Designing a minibinder for a Rieske ferredoxin

The target is a Rieske (2Fe-2S) ferredoxin from Pseudomonadota, a type of iron-sulfur protein that carries electrons.

Target sequence: MEFSMEKNLWKKAIAAGEIGLGEMRSVEIGGVNVAIYNVEGRFYATSNICTHEVAFLTEGWLEGKVIECPLHAGQFDVTTGKGLCAPINCDLQTYAVRIVDQDIQVCLDAVTFD

Starting binder, 80 residues: QNYGGRYTRAELEELFSLRGFRRVMRELKAGRVSLEEAREKIRLYRALAREMPDFAERARVFARNYERYYARYRRALAAQ

Modelled complex:
Amino acid sequence: MEFSMEKNLWKKAIAAGEIGLGEMRSVEIGGVNVAIYNVEGRFYATSNICTHEVAFLTEGWLEGKVIECPLHAGQFDVTTGKGLCAPINCDLQTYAVRIVDQDIQVCLDAVTFD
Amino acid sequence: QNYGGRYTRAELEELFSLRGFRRVMRELKAGRVSLEEAREKIRLYRALAREMPDFAERARVFARNYERYYARYRRALAAQ
């Protein structure tokens, strides 16, 4: 088994310079709609699909680390994926992020190799 | 019968459909709405929410998004 297969878990998403402070962008990676957020100079990634209904989180409103869904006003902490409303199971899927050569890369699998 | 004499039910259903919602959000995120236009839309959707019970929740969703846009755009101008 070659180790090169494990390094393909990280996918280039977008150049870091394209997402300004307090901004976000959606990127489709391997069939997954991913939201990438610039929170005070650090990048985070979650599923772009709101857990309440099929709405895109990048169409909503990012304030600090809190993303508000534009359809039902549900709020999530993008650094952890945790829903900030009372309901059970309202958390977002998160993805690991790194910067390589000024590009944001996202890992779609939960397994970390570092 | 008709809703305020200005809109048919079909027109309101299209406006407040998922497709209508995405069109509005696309324009807001592109920054193609002036602050004056945003204020007008807030007033319009609040009035529709009061006058059209069948669409009140959807109209409030639209008003809320224009309110978020207005606040964010105004804050961005103040930071220049």
């Amino acid at each position: 088994m070659e180790f090169s297969m494990e390094k393909n878990l990280w996918k280039k998403a977008i150049a870091a310079g394209e997402i300004g402070l307090g901004e976000m962008r959606s990127v489709e990676i391997g069939g997954v709609n991913v939201a990438i957020y610039n929170v005070e100079g650090r990048f985070y990634a979650t599923s772009n699909i709101c857990t309440h209904e099929v709405a895109f989180l990048t169409e909503g409103w990012l304030e600090g680390k809190v993303i508000e869904c534009p359809l039902h006003a549900g709020q999530f902490d993008v650094t952890t994926g945790k829903g900030l409303c009372a309901p059970i199971n309202c958390d977002l899927q998160t993805y690991a992020v790194r910067i390589v050569d000024q590009d944001i890369q996202v890992c779609l699998d939960a397994v970390t190799f570092d | 019968q008709n809703y305020g004499g200005r809109y048919t039910r079909a027109e309101l259903e299209e406006l407040f459909s998922l497709r209508g919602f995405r069109r509005v959000m696309r324009e807001l995120k592109a920054g193609r709405v002036s602050l004056e236009e945003a204020r007008e839309k807030i007033r319009l959707y609040r009035a529709l929410a009061r006058e059209m019970p069948d669409f009140a929740e959807r109209a409030r969703v639209f008003a809320r998004n224009y309110e978020r846009y207005y606040a964010r755009y105004r804050r961005a101008l103040a930071a220049q």

The site on the target comprises loop residues V54, A55, F56, G60, P70, L71 and H72, helical T58 and E59, and strand residues M24, W61, L62, E63, E68, A73 and Q75. The binder faces it with its second and fourth helices.

Every structure and every effect on binding here is computed, not measured. Each variant carries swaps in the binder and is compared with the reference, the best design so far. Its swaps are carried forward only if it becomes the new reference.

1. Does R6K+M25R affect how the binder holds the target? Prediction: it seems to, and binding weakens sharply. The variant has no reliable docked position. Binder R6 sits in a loop without lasting target contact, whereas M25, on helix 2, lies against target E59, W61 and P70. Putting a charge against that ring-lined surface is the likelier problem, though the pairing leaves this unproven.

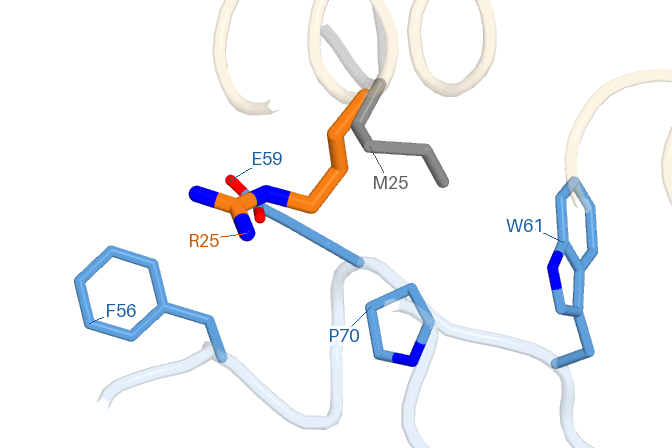
M25R, overlaid on the reference pose, near target F56, E59, W61 and P70, with the old side chain gray, the new one orange and target residues blue. Dashes in these pictures mark polar contacts in a single prediction; the discussion ignores those that don't recur across predictions.

2. Is the F21Y+R72V variant a stronger binder? Prediction: no, it is far weaker, and its placement becomes uncertain. Binder F21, on helix 2, rests on target P70 and L71, nonpolar partners with little to offer a hydroxyl. Binder R72, on helix 4, lies along target W61, hydrogen-bonds to the L62 backbone and forms a salt bridge with E63. Valine's side chain can make neither polar bond.

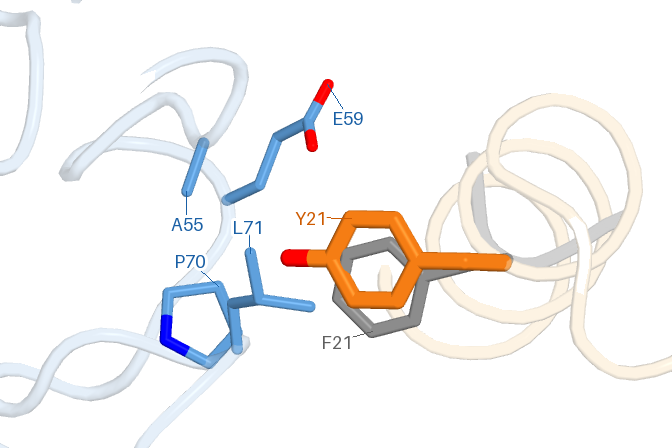
F21Y with target A55, E59, P70 and L71.

3. Should we expect A38Y+N65H to boost binding? Prediction: no, expect a steep decline, with no convincing complex. Binder A38, on helix 3, makes no regular contact with the target. Binder N65, on helix 4, nestles against target P70 and hydrogen-bonds to both its backbone and W61. Histidine can hydrogen-bond too, but its larger ring may not match the amide's geometry.

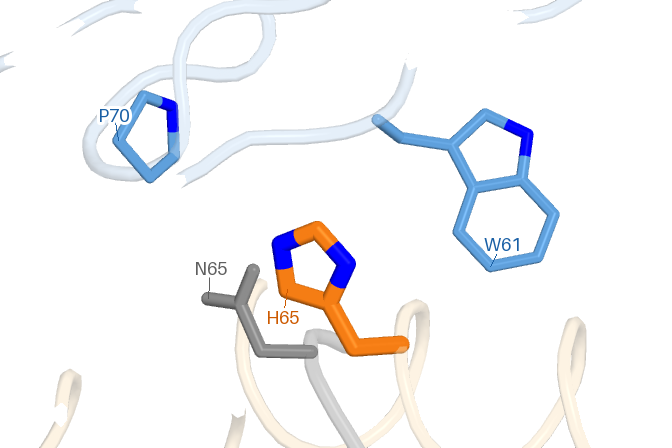
N65H beside target W61 and P70.

4. Is R68F+R72Q stronger than the reference, or weaker? Prediction: much weaker, and the docking is no longer dependable. In the reference, both helix 4 arginines lean on target W61, with binder R68 pairing with target E68 and binder R72 with target E63. Neutral replacements rule out both salt bridges at once, so we cannot tell what each costs.

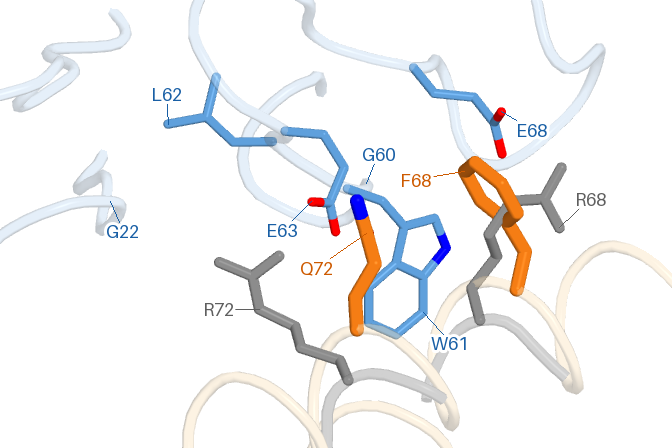
R68F+R72Q, overlaid on the reference pose, near target W61, L62, E63 and E68.

5. Is R22K+K29M worth pursuing for binding? Prediction: no, it binds far worse and finds no clear position. On helix 2, binder R22 touches target F56, bonds to the V54 backbone and pairs with E59. Binder K29 touches target E59 and bonds to the G60 backbone. Lysine keeps arginine's charge but has less reach and fewer ways to donate hydrogen bonds, while methionine cannot donate one from its side chain. Either loss could matter.

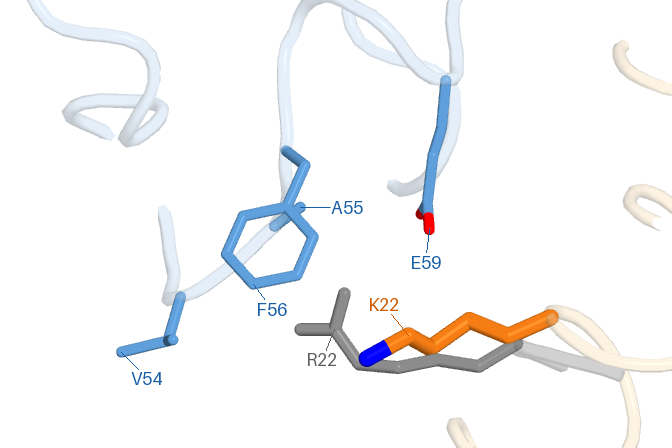
R22K, overlaid on the reference pose, near target V54, A55, F56 and E59.

6. Does F21V+R58A make a difference to binding? Prediction: it seems to, and binding improves. Binder V21 still meets target P70 and L71, and position 58, on helix 4, has no persistent target contact before or after. Elsewhere, binder V61 gains target H72, binder R64 trades target A73 for E68, and binder M25 and K29 stop packing against target E59. The smaller valine may let the helices settle differently, but the credit belongs to the pair. This variant becomes the reference.

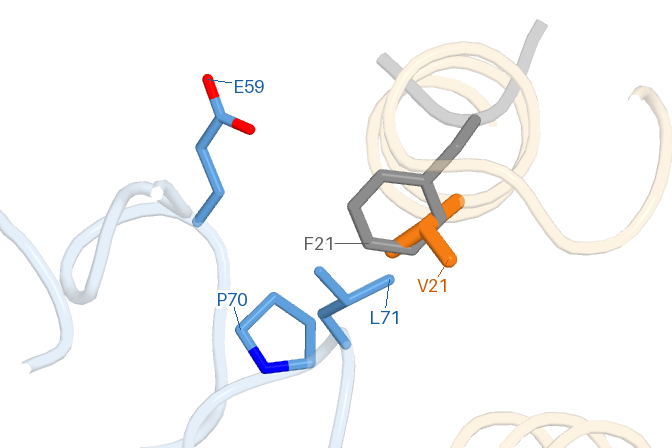
F21V with target E59, P70 and L71.

7. Does V21Y+N65Y make a stronger binder? Prediction: no, a far weaker one, without a trustworthy pose. Binder V21 covers target P70 and L71, and binder N65 bridges target W61 and the P70 backbone. Two large rings now compete for the space around the same proline, which may crowd it as well as break the hydrogen bonds.

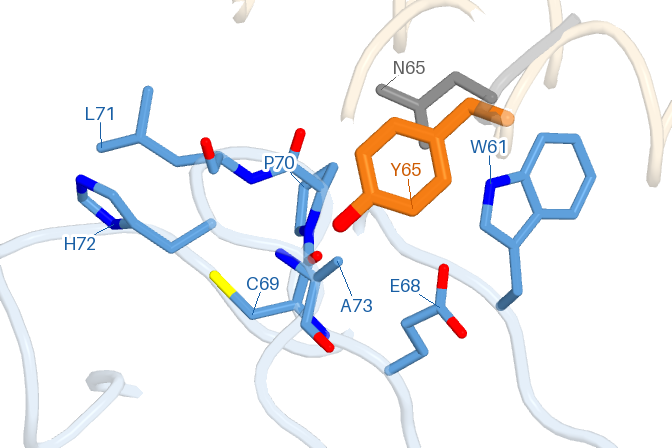
N65Y, overlaid on the reference pose, near target W61, E68, P70 and L71.

8. Can we expect a boost from L18Y+N65S? Prediction: no, expect a large drop, with the binder's position left unresolved. Binder L18, on helix 2, touches only target A55, and tyrosine's fit there cannot be judged from this variant. Serine at binder position 65 is small and polar, but probably too short to span target W61 and the P70 backbone as asparagine does.

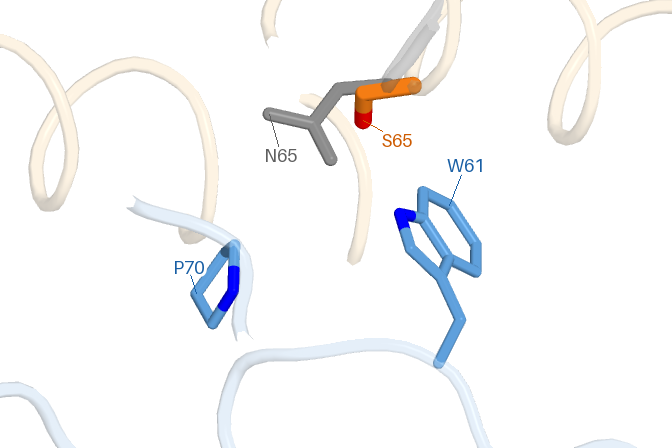
N65S, overlaid on the reference pose, beside target W61 and P70.

9. Which better describes M25Y+N65M, stronger or weaker than the reference? Prediction: weaker by a wide margin, and no credible complex forms. Binder M25 lies across target W61 and P70, where a rigid ring may adapt less well than a flexible chain. Methionine at binder position 65 offers nonpolar surface but cannot replace asparagine's hydrogen bonds to those same two residues.

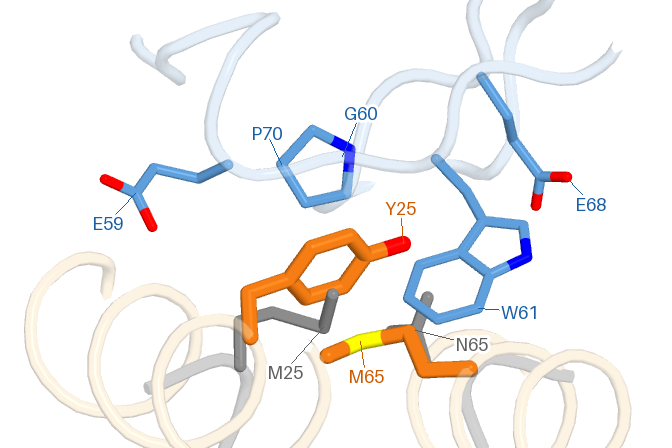
M25Y+N65M among target E59, G60, W61, E68 and P70.

10. Is V21F+N65H worth pursuing? Prediction: no, it binds much worse and cannot be placed with confidence. Phenylalanine at binder position 21 already docked against target P70 and L71 in the starting design, so its return seems an insufficient explanation. Suspicion falls on histidine, shared with variant 3, disturbing binder N65's bonds to target W61 and P70.

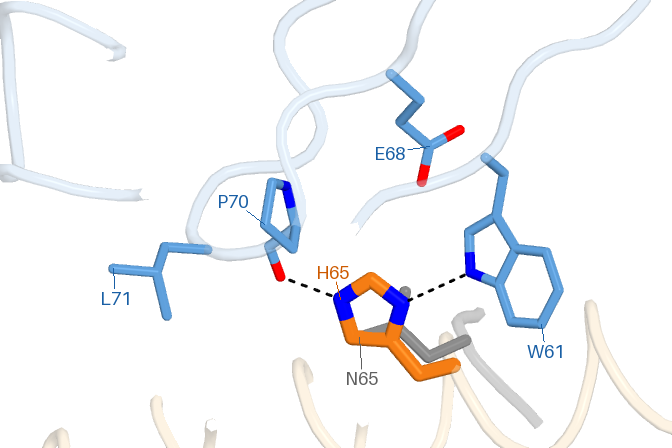
N65H with target W61, E68, P70 and L71.

11. Does F16I+N65D affect binding? Prediction: it seems to, weakening it greatly and leaving the docking in doubt. Binder F16, on helix 1, only grazes target L71, although it might also support the binder's fold. Aspartate nearly matches binder N65 in shape, but it cannot donate a hydrogen bond to the backbone oxygen of target P70. It also brings negative charge to an acidic site.

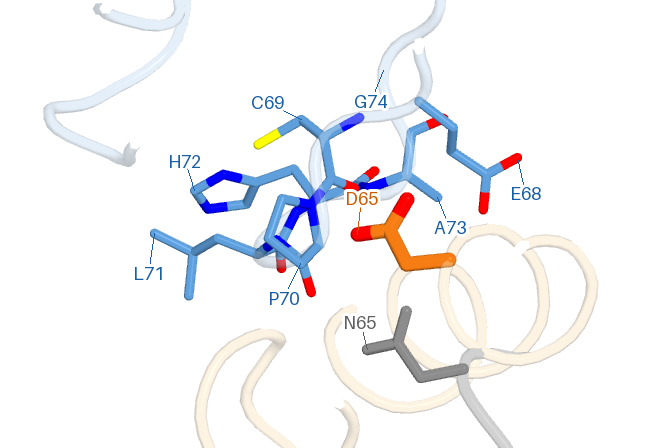
N65D, overlaid on the reference pose, near target E68, P70, L71 and H72.

12. Is the V21A+V61I variant a stronger binder? Prediction: no, it is far weaker, though it still docks. Where binder V21 covered target P70 and L71, alanine only brushes L71. On helix 4, binder V61 met target H72 and A73, whereas isoleucine meets L71 and H72. Binder K29 regains its packing against target E59. Alanine may be too small to cover the nonpolar patch, but the shift at binder position 61 could contribute.

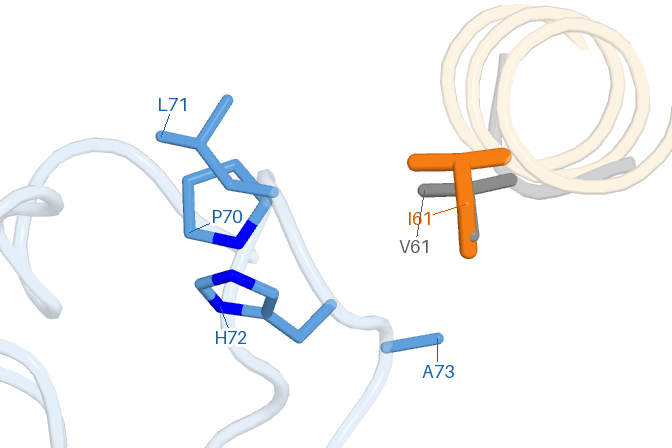
V61I against target P70, L71, H72 and A73.

13. Should we expect V61T+Y69R to boost binding? Prediction: no, expect a decline. Binder T61, like isoleucine, contacts target L71 and H72 instead of H72 and A73. Arginine at binder position 69, on helix 4, still lies on target W61 as tyrosine did, and binder K29 gains a hydrogen bond to the target T58 backbone. These contacts do not clearly explain the loss, though both swaps make a packing residue more polar.

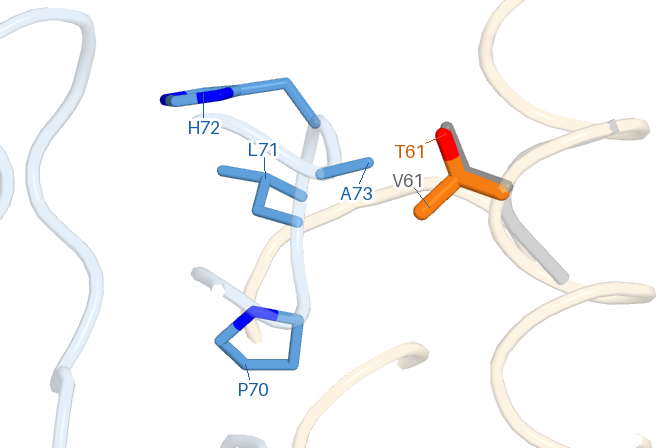
V61T against target P70, L71, H72 and A73.

14. Is N65Y+Y69H stronger than the reference, or weaker? Prediction: far weaker, with no well-defined pose. Both binder positions serve target W61, N65 through a hydrogen bond and Y69 through packing. Histidine offers a smaller ring at 69, but even arginine there preserved docking. Losing the asparagine, and with it the bond to the target P70 backbone, is the likelier cause.

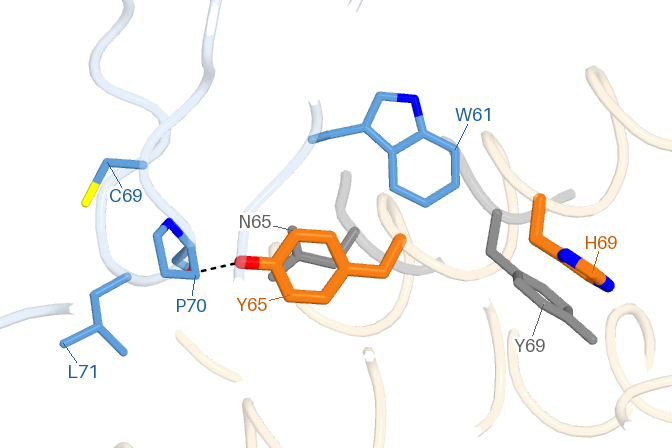
N65Y+Y69H near target W61, C69, P70 and L71.

15. Is M25Y+R72Y worth pursuing for binding? Prediction: no, it binds far worse, and its placement is unreliable. Binder M25 and R72 both touch target W61, but more aromatic rings around a tryptophan need not fit better. Tyrosine at 25 may crowd target P70, while tyrosine at 72 forfeits the salt bridge to target E63 and may miss the L62 backbone.

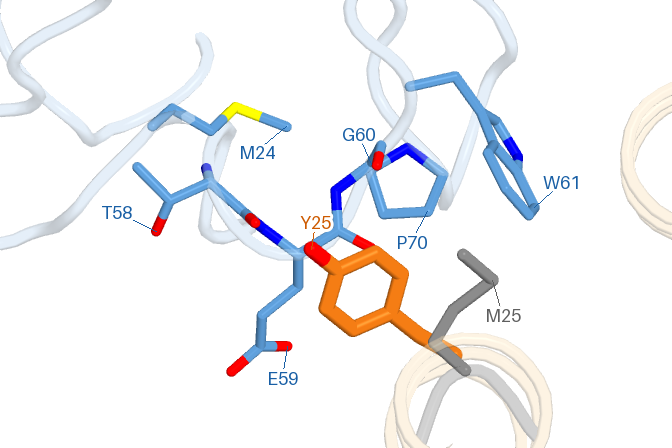
M25Y, overlaid on the reference pose, near target E59, G60, W61 and P70.

16. Does V61I+N65D change how well the binder binds? Prediction: it seems to, and binding falls steeply, with no dependable complex. Isoleucine enlarges binder V61 beside target H72 and A73, yet variant 12 still docked with it. That points to aspartate disrupting binder N65's links to target W61 and P70. Every replacement of this asparagine has come with a lost pose, although always alongside another swap.

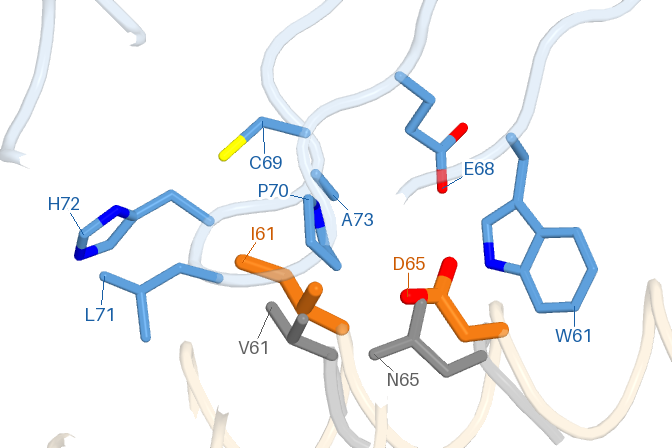
V61I+N65D, overlaid on the reference pose, near target W61, P70, L71, H72 and A73.

17. Is the V61T+R72A variant a stronger binder? Prediction: no, it is far weaker, although it keeps a pose. Binder T61 again meets target L71 and H72. Alanine at binder position 72 loses all of arginine's hold on target W61, L62 and E63, and a new salt bridge from binder R68 to target E63 apparently fails to compensate. Variant 13 shares V61T and suffers less, suggesting that R72A costs more than Y69R.

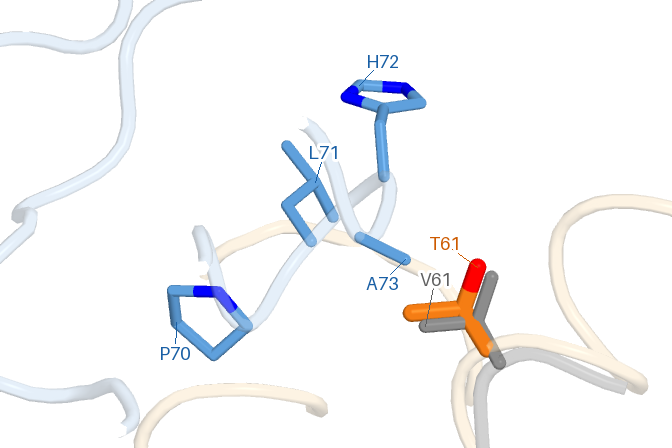
V61T beside target P70, L71, H72 and A73.

18. Should we expect L18W+R68I to boost binding? Prediction: yes, a boost is likely. Binder L18 touched only target A55, but tryptophan spreads across V54, A55, F56, E59, P70 and L71. Binder I68 keeps arginine's packing on target W61 while giving up the salt bridge to target E68, and binder M25 gains target G60. The broad indole ring plausibly drives the gain by covering a largely nonpolar surface, though neither swap is tested alone. The setbacks with L18Y and R68F may therefore have come from their partners, N65S and R72Q. This variant becomes the reference.

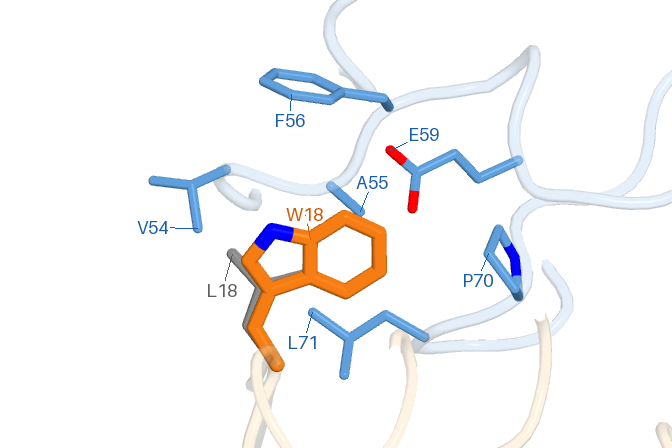
L18W against target V54, A55, F56, E59, P70 and L71.

The best design overall is variant 18, which carries L18W+F21V+R58A+R68I. It is predicted to bind far better than the starting design, and its interface is modelled with confidence.

Final binder: QNYGGRYTRAELEELFSWRGVRRVMRELKAGRVSLEEAREKIRLYRALAREMPDFAEAARVFARNYEIYYARYRRALAAQ

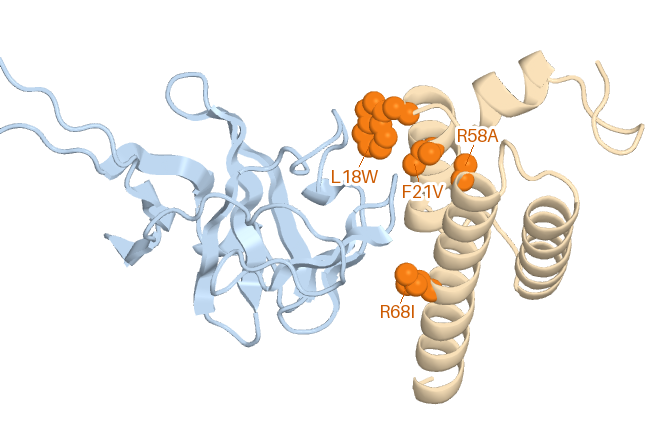
The whole final complex, with the target pale blue, the binder pale orange and the side chains that differ from the start shown as orange spheres.

What does this target want from a binder? Since swaps always come in pairs, preferences at single positions are inferences. The predictions favor nonpolar cover for the target's loops: a broad tryptophan at binder position 18 reaching from V54 to L71, a compact valine at 21 on P70 and L71, and valine at 61 on H72 and A73. Target W61 is the hub, surrounded by binder M25, L28, K29, I68, Y69 and R72.

They also favor precisely placed polar groups. The strongest case is for asparagine at binder position 65, bonding to target W61 and the P70 backbone, and arginine at 72, reaching the target L62 backbone and E63. Binder K29 bonds to the target G60 backbone, while binder R22, R64 and R75 pair with target E59, E68 and E63, respectively. Binder position 68 can do without a charge.

The predictions argue against replacing binder N65 or R72, even with similar residues. They also discourage alanine or tyrosine at 21, arginine or tyrosine at 25, isoleucine or threonine at 61, arginine or histidine at 69, and changing R22 and K29 together.